Side-chain replacements in a minibinder against a DUF7740 domain-containing protein

The site on this DUF7740 domain-containing protein posed a mixed chemical problem. Its helices presented leucine, isoleucine and cysteine side chains among small polar groups, with glutamates and lysines nearby. A binder had to cover the nonpolar surface while accommodating charges and hydroxyls that are costly to remove from water.

Target sequence: MKNEAEAFMSALTTLKLCWAIHKSNEAVRKCAGLLKRKFKEHLAYEAMRKIEGSSNPMLVITLAEWELGK

Starting binder, 91 residues: MDEKKILKLARKIVKIDRKELKKMKGIGKSRRKAIENVIDVLDFFINDGGDTPEQIAEFIEATSPQLKSLGMPEKTLKKVDKILEEIIKLL

Here is the predicted structure of the unmutated complex.
């Protein structure tokens, strides 16, 4: 996700705000589905799809941030 | 609480942010997308999310630093902040 890296990091930040405000896994999953459609690169798209489909989207977000910030 | 007026003001914020994004040149595709995505999530909360006026105000307030770091001009952020203050008074 080289060309979309800043947009992807920004999207993860936005999803964390979505959780903080709604305290709802479903709200986070819905936002991830919306954001998924904004990405053309396979890695960014699939990462958002994984968040959208997860029973624990905040764990998936945390792992994605850790992977990118290593 | 006047929900209709709050939503009208929130839609004005979306319009201001979109107009500013159109004027921003040379910011790069990823950064433009980052800004557009924040605006699109706000628009979703206003129209589809079932969000309360308080939640909408919280999102606008919480995303202001994010938009600033992505290069949203301070004059536009201040314009939006004045509208947010009006929303908060109506809560």
């Amino acid at each position: 996700m080289k060309n979309e890296a800043e947009a992807f990091m920004s999207a993860l930040t936005t999803l964390k705000l979505c959780w903080a405000i709604h305290k709802s896994n479903e709200a986070v999953r819905k936002c991830a589905g919306l954001l998924k459609r904004k990405f053309k690169e396979h890695l960014a798209y699939e990462a958002m799809r994984k968040i959208e489909g997860s029973s624990n989207p905040m764990l998936v977000i945390t792992l994605a941030e850790w992977e990118l910030g290593k | 609480m006047d929900e209709k007026k709050i939503l009208k003001l929130a839609r004005k914020i979306v319009k201001i942010d979109r107009k500013e994004l159109k004027k921003m040149k040379g910011i790069g595709k990823s950064r433009r997308k980052a800004i557009e995505n924040v605006i699109d999530v706000l628009d979703f909360f206003i129209n589809d999310g079932g969000d309360t006026p308080e939640q909408i105000a919280e999102f606008i307030e919480a995303t202001s630093p994010q938009l600033k770091s992505l290069g949203m001009p301070e004059k536009t952020l201040k314009k939006v902040d004045k509208i947010l203050e009006e929303i908060i008074k109506l809560l």

All structures and outcomes described here were predicted computationally, and none was tested by experiment. Each step was made from the best design so far and compared with it. Target residues are labelled as such, and all others belong to the binder.

Step 1, G28->S, altered a loop glycine that had no consistent contact with the target. Computed binding went up, and the replacement was kept. The serine only grazed target E6, so contacts explained little, although it may have restrained the loop leading into helix 2.

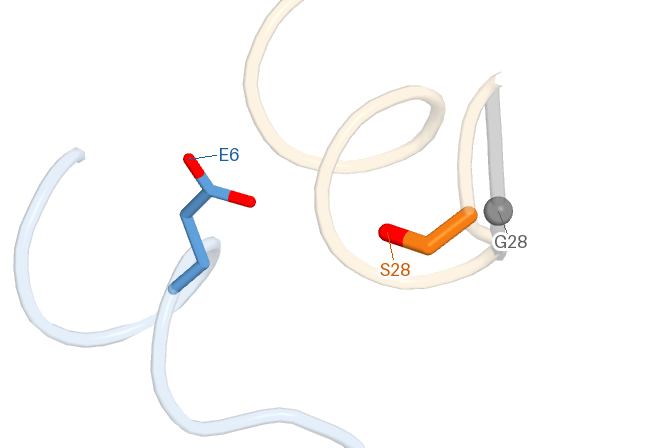
G28->S near target E6, with the old side chain in gray, the new one in orange and target residues in blue. Dashes in these pictures mark polar contacts in a single prediction; the description keeps to bonds found in a majority of the models.

In step 2, N37->D replaced a helix 2 asparagine that rested against target L35 and K38. The predicted loss was large. The variant could not be placed reliably on the target. Aspartate is about the size of asparagine, so the likely cost was burying a charge beside target L35, despite the nearby lysine.

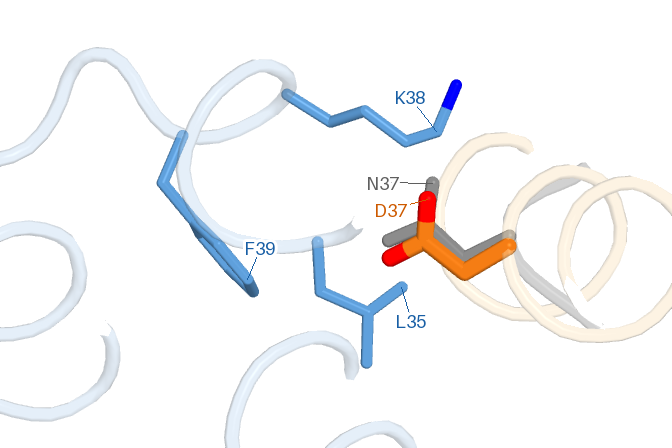
N37->D with target L35, K38 and F39.

Step 3, E36->S + G49->L, changed two helix 2 residues, neither in regular contact with the target. The pair outperformed the best design so far in silico and was carried forward. S36 stayed free, while L49 reached target H22 and K30, and F44 gained contact with target K30 and C31. A few contacts lapsed elsewhere. Wider nonpolar coverage by leucine was a plausible cause, but neither replacement was tried alone.

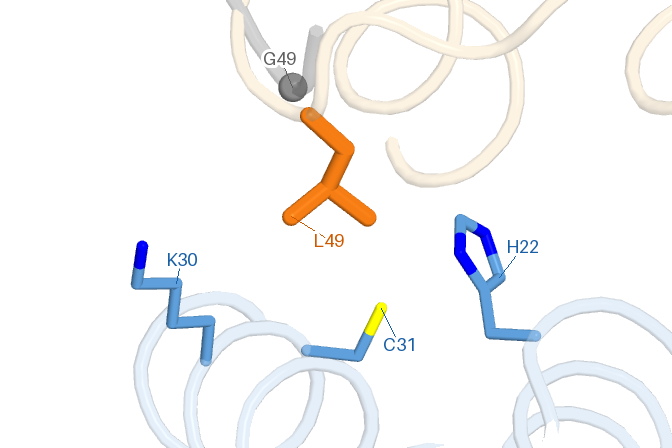
G49->L with target H22, K30 and C31.

Step 4 made K33->V in helix 2. The lysine formed a salt bridge with target E4, lay against target A7, K38 and F39, and hydrogen-bonded to the backbone of target K38. By the model, the variant was less likely to bind. Valine touched only target A7, probably because a short, uncharged side chain could supply neither the reach nor the polar bonds.

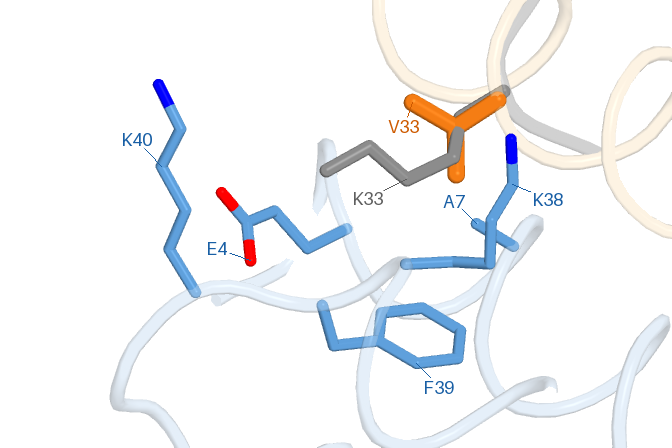
K33->V with target E4, A7, K38 and F39.

Step 5 combined F45->H + L70->K. F45, in helix 2, covered target C18, I21 and H22, and L70, in helix 3, touched target E6. Computed binding went down. H45 retained only target C18, K70 formed a salt bridge with target E6, and Q66 lost its hydrogen bonds to target S10. Reduced nonpolar coverage may have outweighed the new charge pair, though the two effects were not separated.

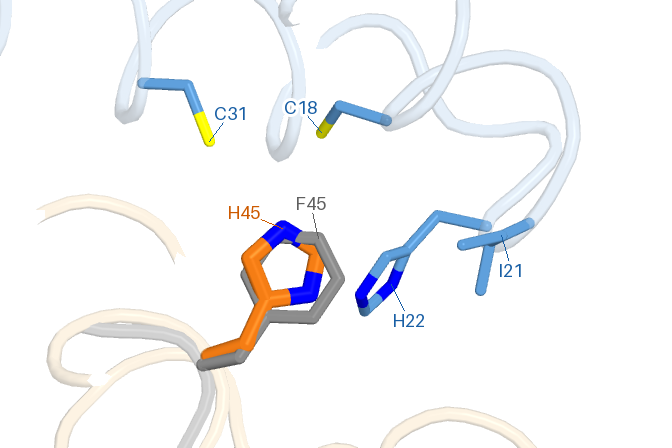
F45->H with target C18, I21, H22 and C31.

In step 6, T76->I changed a helix 4 threonine with no lasting target contact. Predicted binding stayed about level, and threonine was retained. Isoleucine also found no partner, consistent with a position outside the interface.

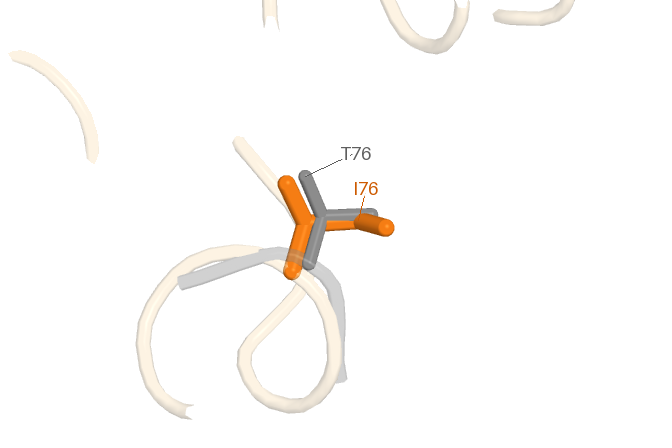
T76->I, with no target residue close enough to be drawn.

Step 7, N37->W, returned to the asparagine beside target L35 and K38. This variant underperformed by a wide margin in silico. Tryptophan added contact with target A7 and F39, but S30 and K33 lost their hydrogen bonds to the backbone of target E6 and K38, respectively. The bulky ring probably crowded its neighbors out of position.

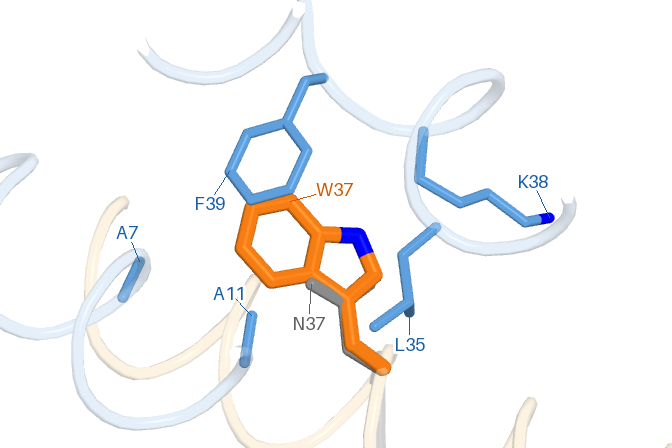
N37->W with target A7, L35, K38 and F39.

Step 8 made N37->L at the same contact with target L35 and K38. Computed binding was essentially unchanged, and asparagine stayed. Leucine kept both partners and also reached target S10 and A11. Together, the variants suggested that this position accepted a neutral side chain of moderate size, whether polar or not.

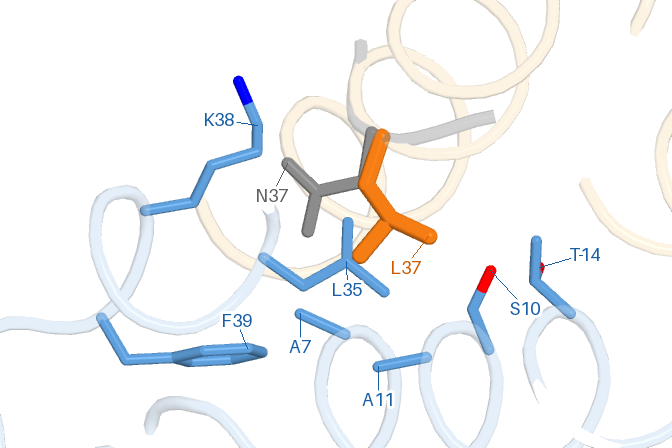
N37->L with target S10, A11, L35 and K38.

Step 9 paired D40->N + E58->D. D40, in helix 2, formed a salt bridge with target K38, and E58, in helix 3, leaned on target I21. The model made this variant far less likely to bind. No dependable bound arrangement emerged. Losing the charge opposite target K38 was a possible cause, but this step alone could not apportion the effect.

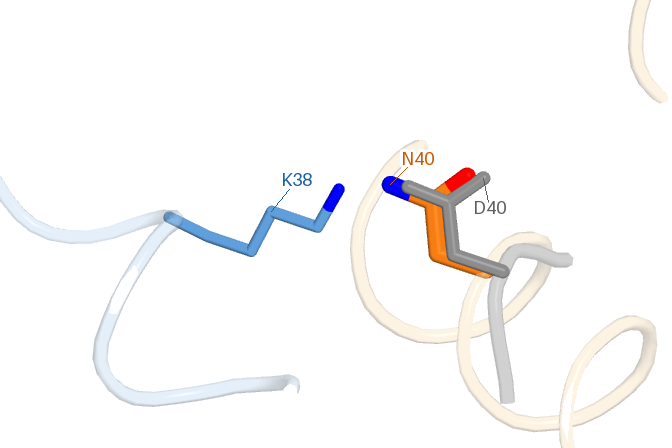
D40->N with target K38, the variant laid onto the earlier design's pose.

Step 10 made E58->D alone, shortening the side chain next to target I21. The result was a predicted gain, and it was carried forward. D58 still touched target I21, F59 gained target L17, and L49 reached target A27. The backbone of L49 also took over from D51 in hydrogen-bonding to target H22. The shorter acid may have let the helices settle more favorably. The outcome also pointed to D40->N as the source of the loss in step 9.

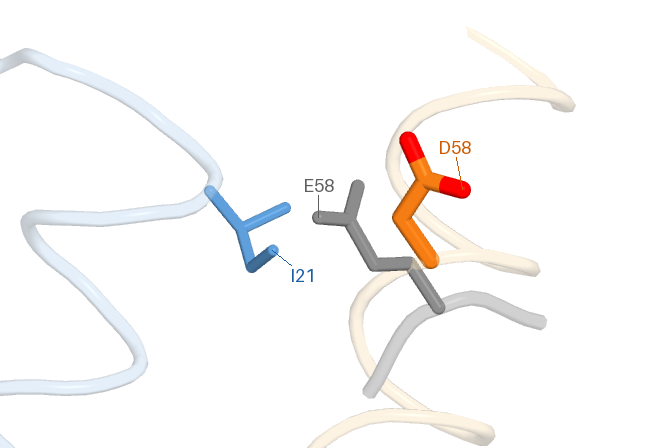
E58->D with target I21.

In step 11, F59->V replaced a helix 3 ring that spanned target L17, C18 and I21. Computed binding fell sharply. Valine reached only target I21, and A62 lost its own contact with that residue. The smaller side chain probably left a gap over this nonpolar patch.

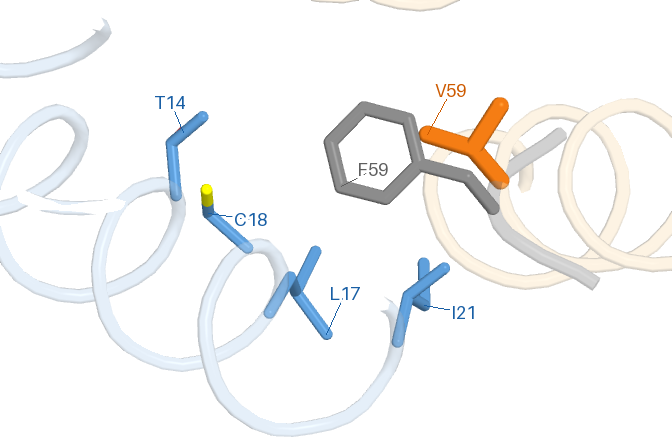
F59->V with target T14, L17, C18 and I21.

Step 12, D40->Y + L70->Y, changed the aspartate paired with target K38 and the leucine beside target E6. A large predicted loss followed. Y40 lay against target L34 and K38 without a salt bridge, and Y70 met target S10 in place of target E6. This fitted a need for negative charge at position 40, although Y70 could also have contributed.

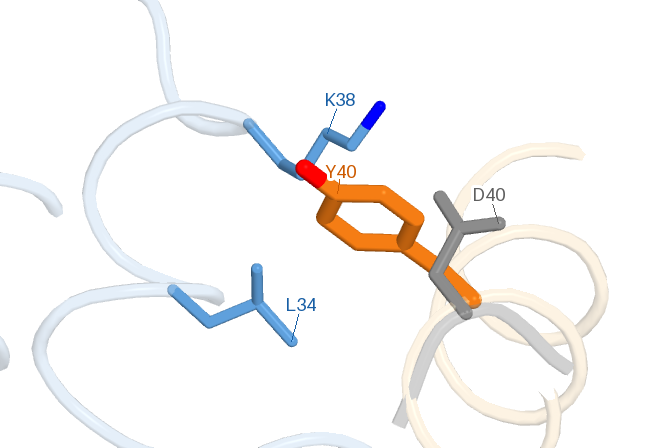
D40->Y with target L34 and K38.

Step 13, D51->Q, altered a loop aspartate that only brushed target H22. By the model, binding became much less likely. Glutamine made fuller contact with target H22 and Q55 hydrogen-bonded to the backbone of target I21, while A62 lost touch with target I21. These changes did not explain so large a decline.

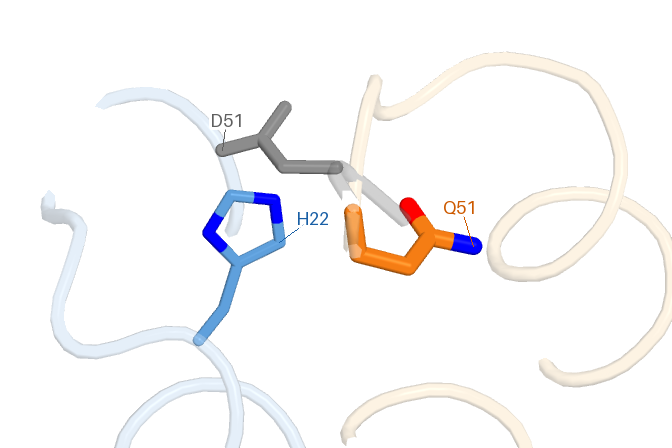
D51->Q with target H22.

Step 14 combined S30->Y + Q55->S. S30, in helix 2, hydrogen-bonded to the backbone of target E6 and A7, and Q55, in helix 3, sat against target I21 and H22. The pair strongly underperformed in silico. Y30 touched target N3, E4 and A7 without those hydrogen bonds, S55 scarcely reached target I21, and K33 lost its salt bridge. Tyrosine may have disrupted a close polar fit, but its share of the loss was not isolated.

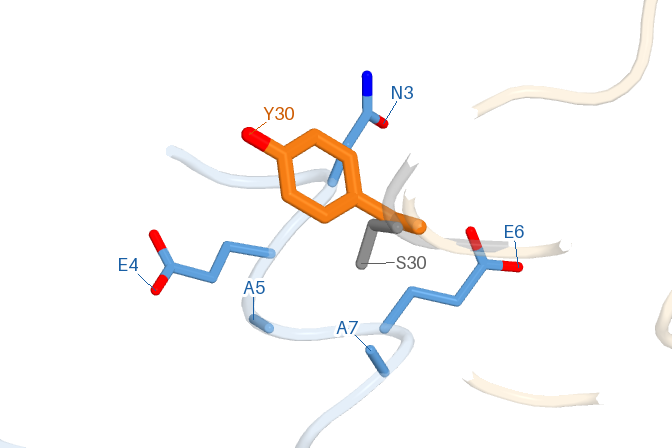
S30->Y with target N3, E4, E6 and A7.

Step 15, K33->L, revisited the lysine that linked target E4 to the backbone of target K38. Computed binding declined. Leucine fitted against target A7, K38 and F39 but made neither polar bond, suggesting that nonpolar contact could not stand in for the charged tip.

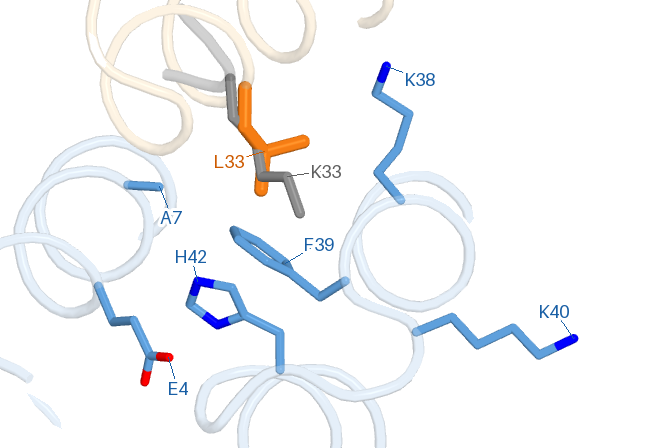
K33->L with target E4, A7, K38 and F39.

In step 16, K33->T replaced the same lysine, whose chain also ran along target A7 and F39. The predicted loss was large. Threonine kept those contacts but lacked the salt bridge and backbone hydrogen bond. It may have fared especially poorly because it was also less hydrophobic than valine or leucine.

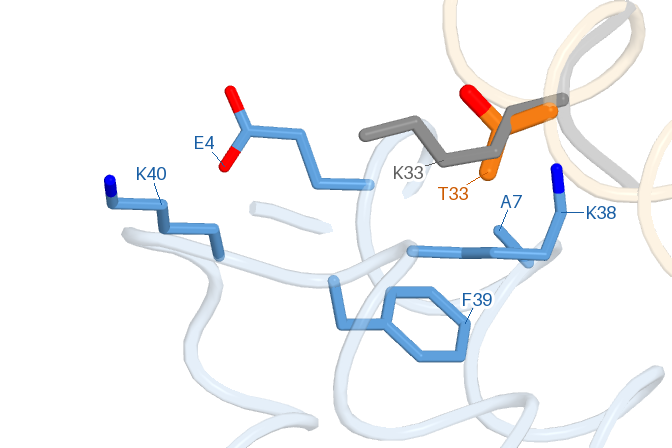
K33->T with target E4, A7, K38 and F39.

Step 17 made D51->P at the loop position on the fringe of target H22. There was no appreciable change in silico, and aspartate remained. Proline likewise only skimmed the histidine. Negative charge therefore seemed dispensable here, and the glutamine result may have reflected side-chain length or loop geometry.

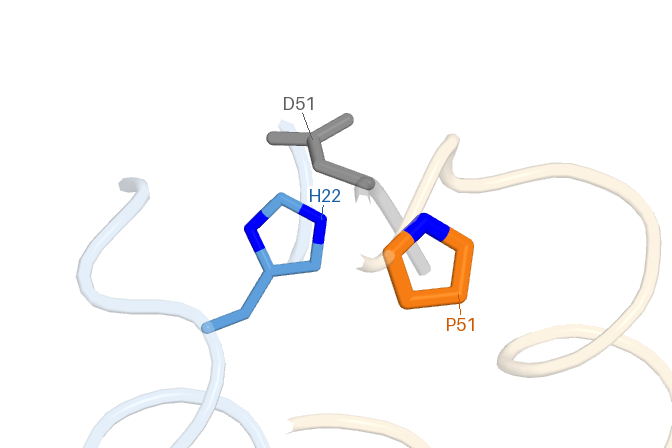
D51->P with target H22.

In step 18, L49->F replaced the leucine that touched target A27 and K30 and bonded through its backbone to target H22. Predicted binding went down. Phenylalanine contacted all three residues but lost the hydrogen bond, while F59 lost target L17 and C18. The larger ring may have shifted the binder enough to disturb helix 3.

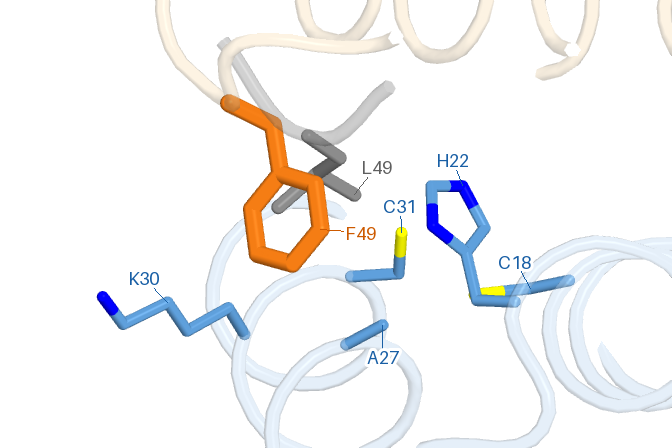
L49->F with target C18, H22, A27 and K30.

The best design overall came from step 10 and carried G28->S + E36->S + G49->L + E58->D. By the model, it was far more likely to bind than the start, and its interface was predicted with confidence.

Final binder sequence: MDEKKILKLARKIVKIDRKELKKMKGISKSRRKAISNVIDVLDFFINDLGDTPEQIADFIEATSPQLKSLGMPEKTLKKVDKILEEIIKLL

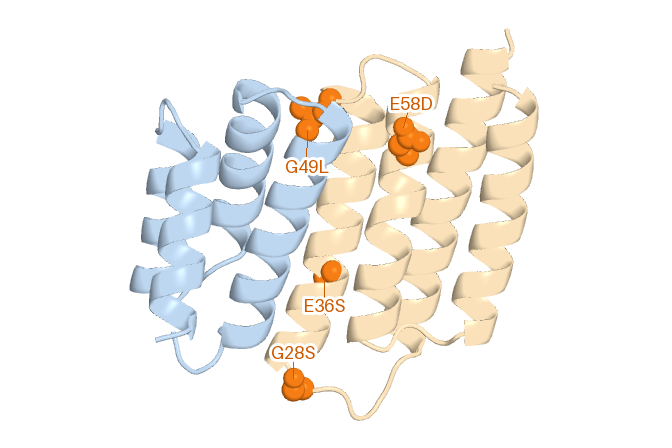
The whole final complex, with the target in pale blue, the binder in pale orange and side chains that differ from the start as orange spheres.

The predictions favored a binder that covered the target's nonpolar surface with helices 2 and 3. This called for a large hydrophobic side chain at position 59 over target L17, C18 and I21, alongside V41, F44 and F45. Leucine was preferred to phenylalanine at 49, aspartate to glutamate at 58, and serine to glycine at 28. Around that surface, the predictions favored lysine at 33 for target E4, aspartate at 40 for target K38, and a medium-sized neutral residue at 37. Support for S30, F45, Q55 and L70 came only from paired replacements. V41 and F44 were never varied, nor were R31, paired with target E6, and Q66, hydrogen-bonded to target S10 and T14.

The predictions disfavored removing the charge at 33 or 40, placing an acid or a bulky ring at 37, shrinking 59, and introducing glutamine at 51. Additional contact alone did not reliably raise computed binding, particularly when it came at the expense of existing salt bridges or backbone hydrogen bonds.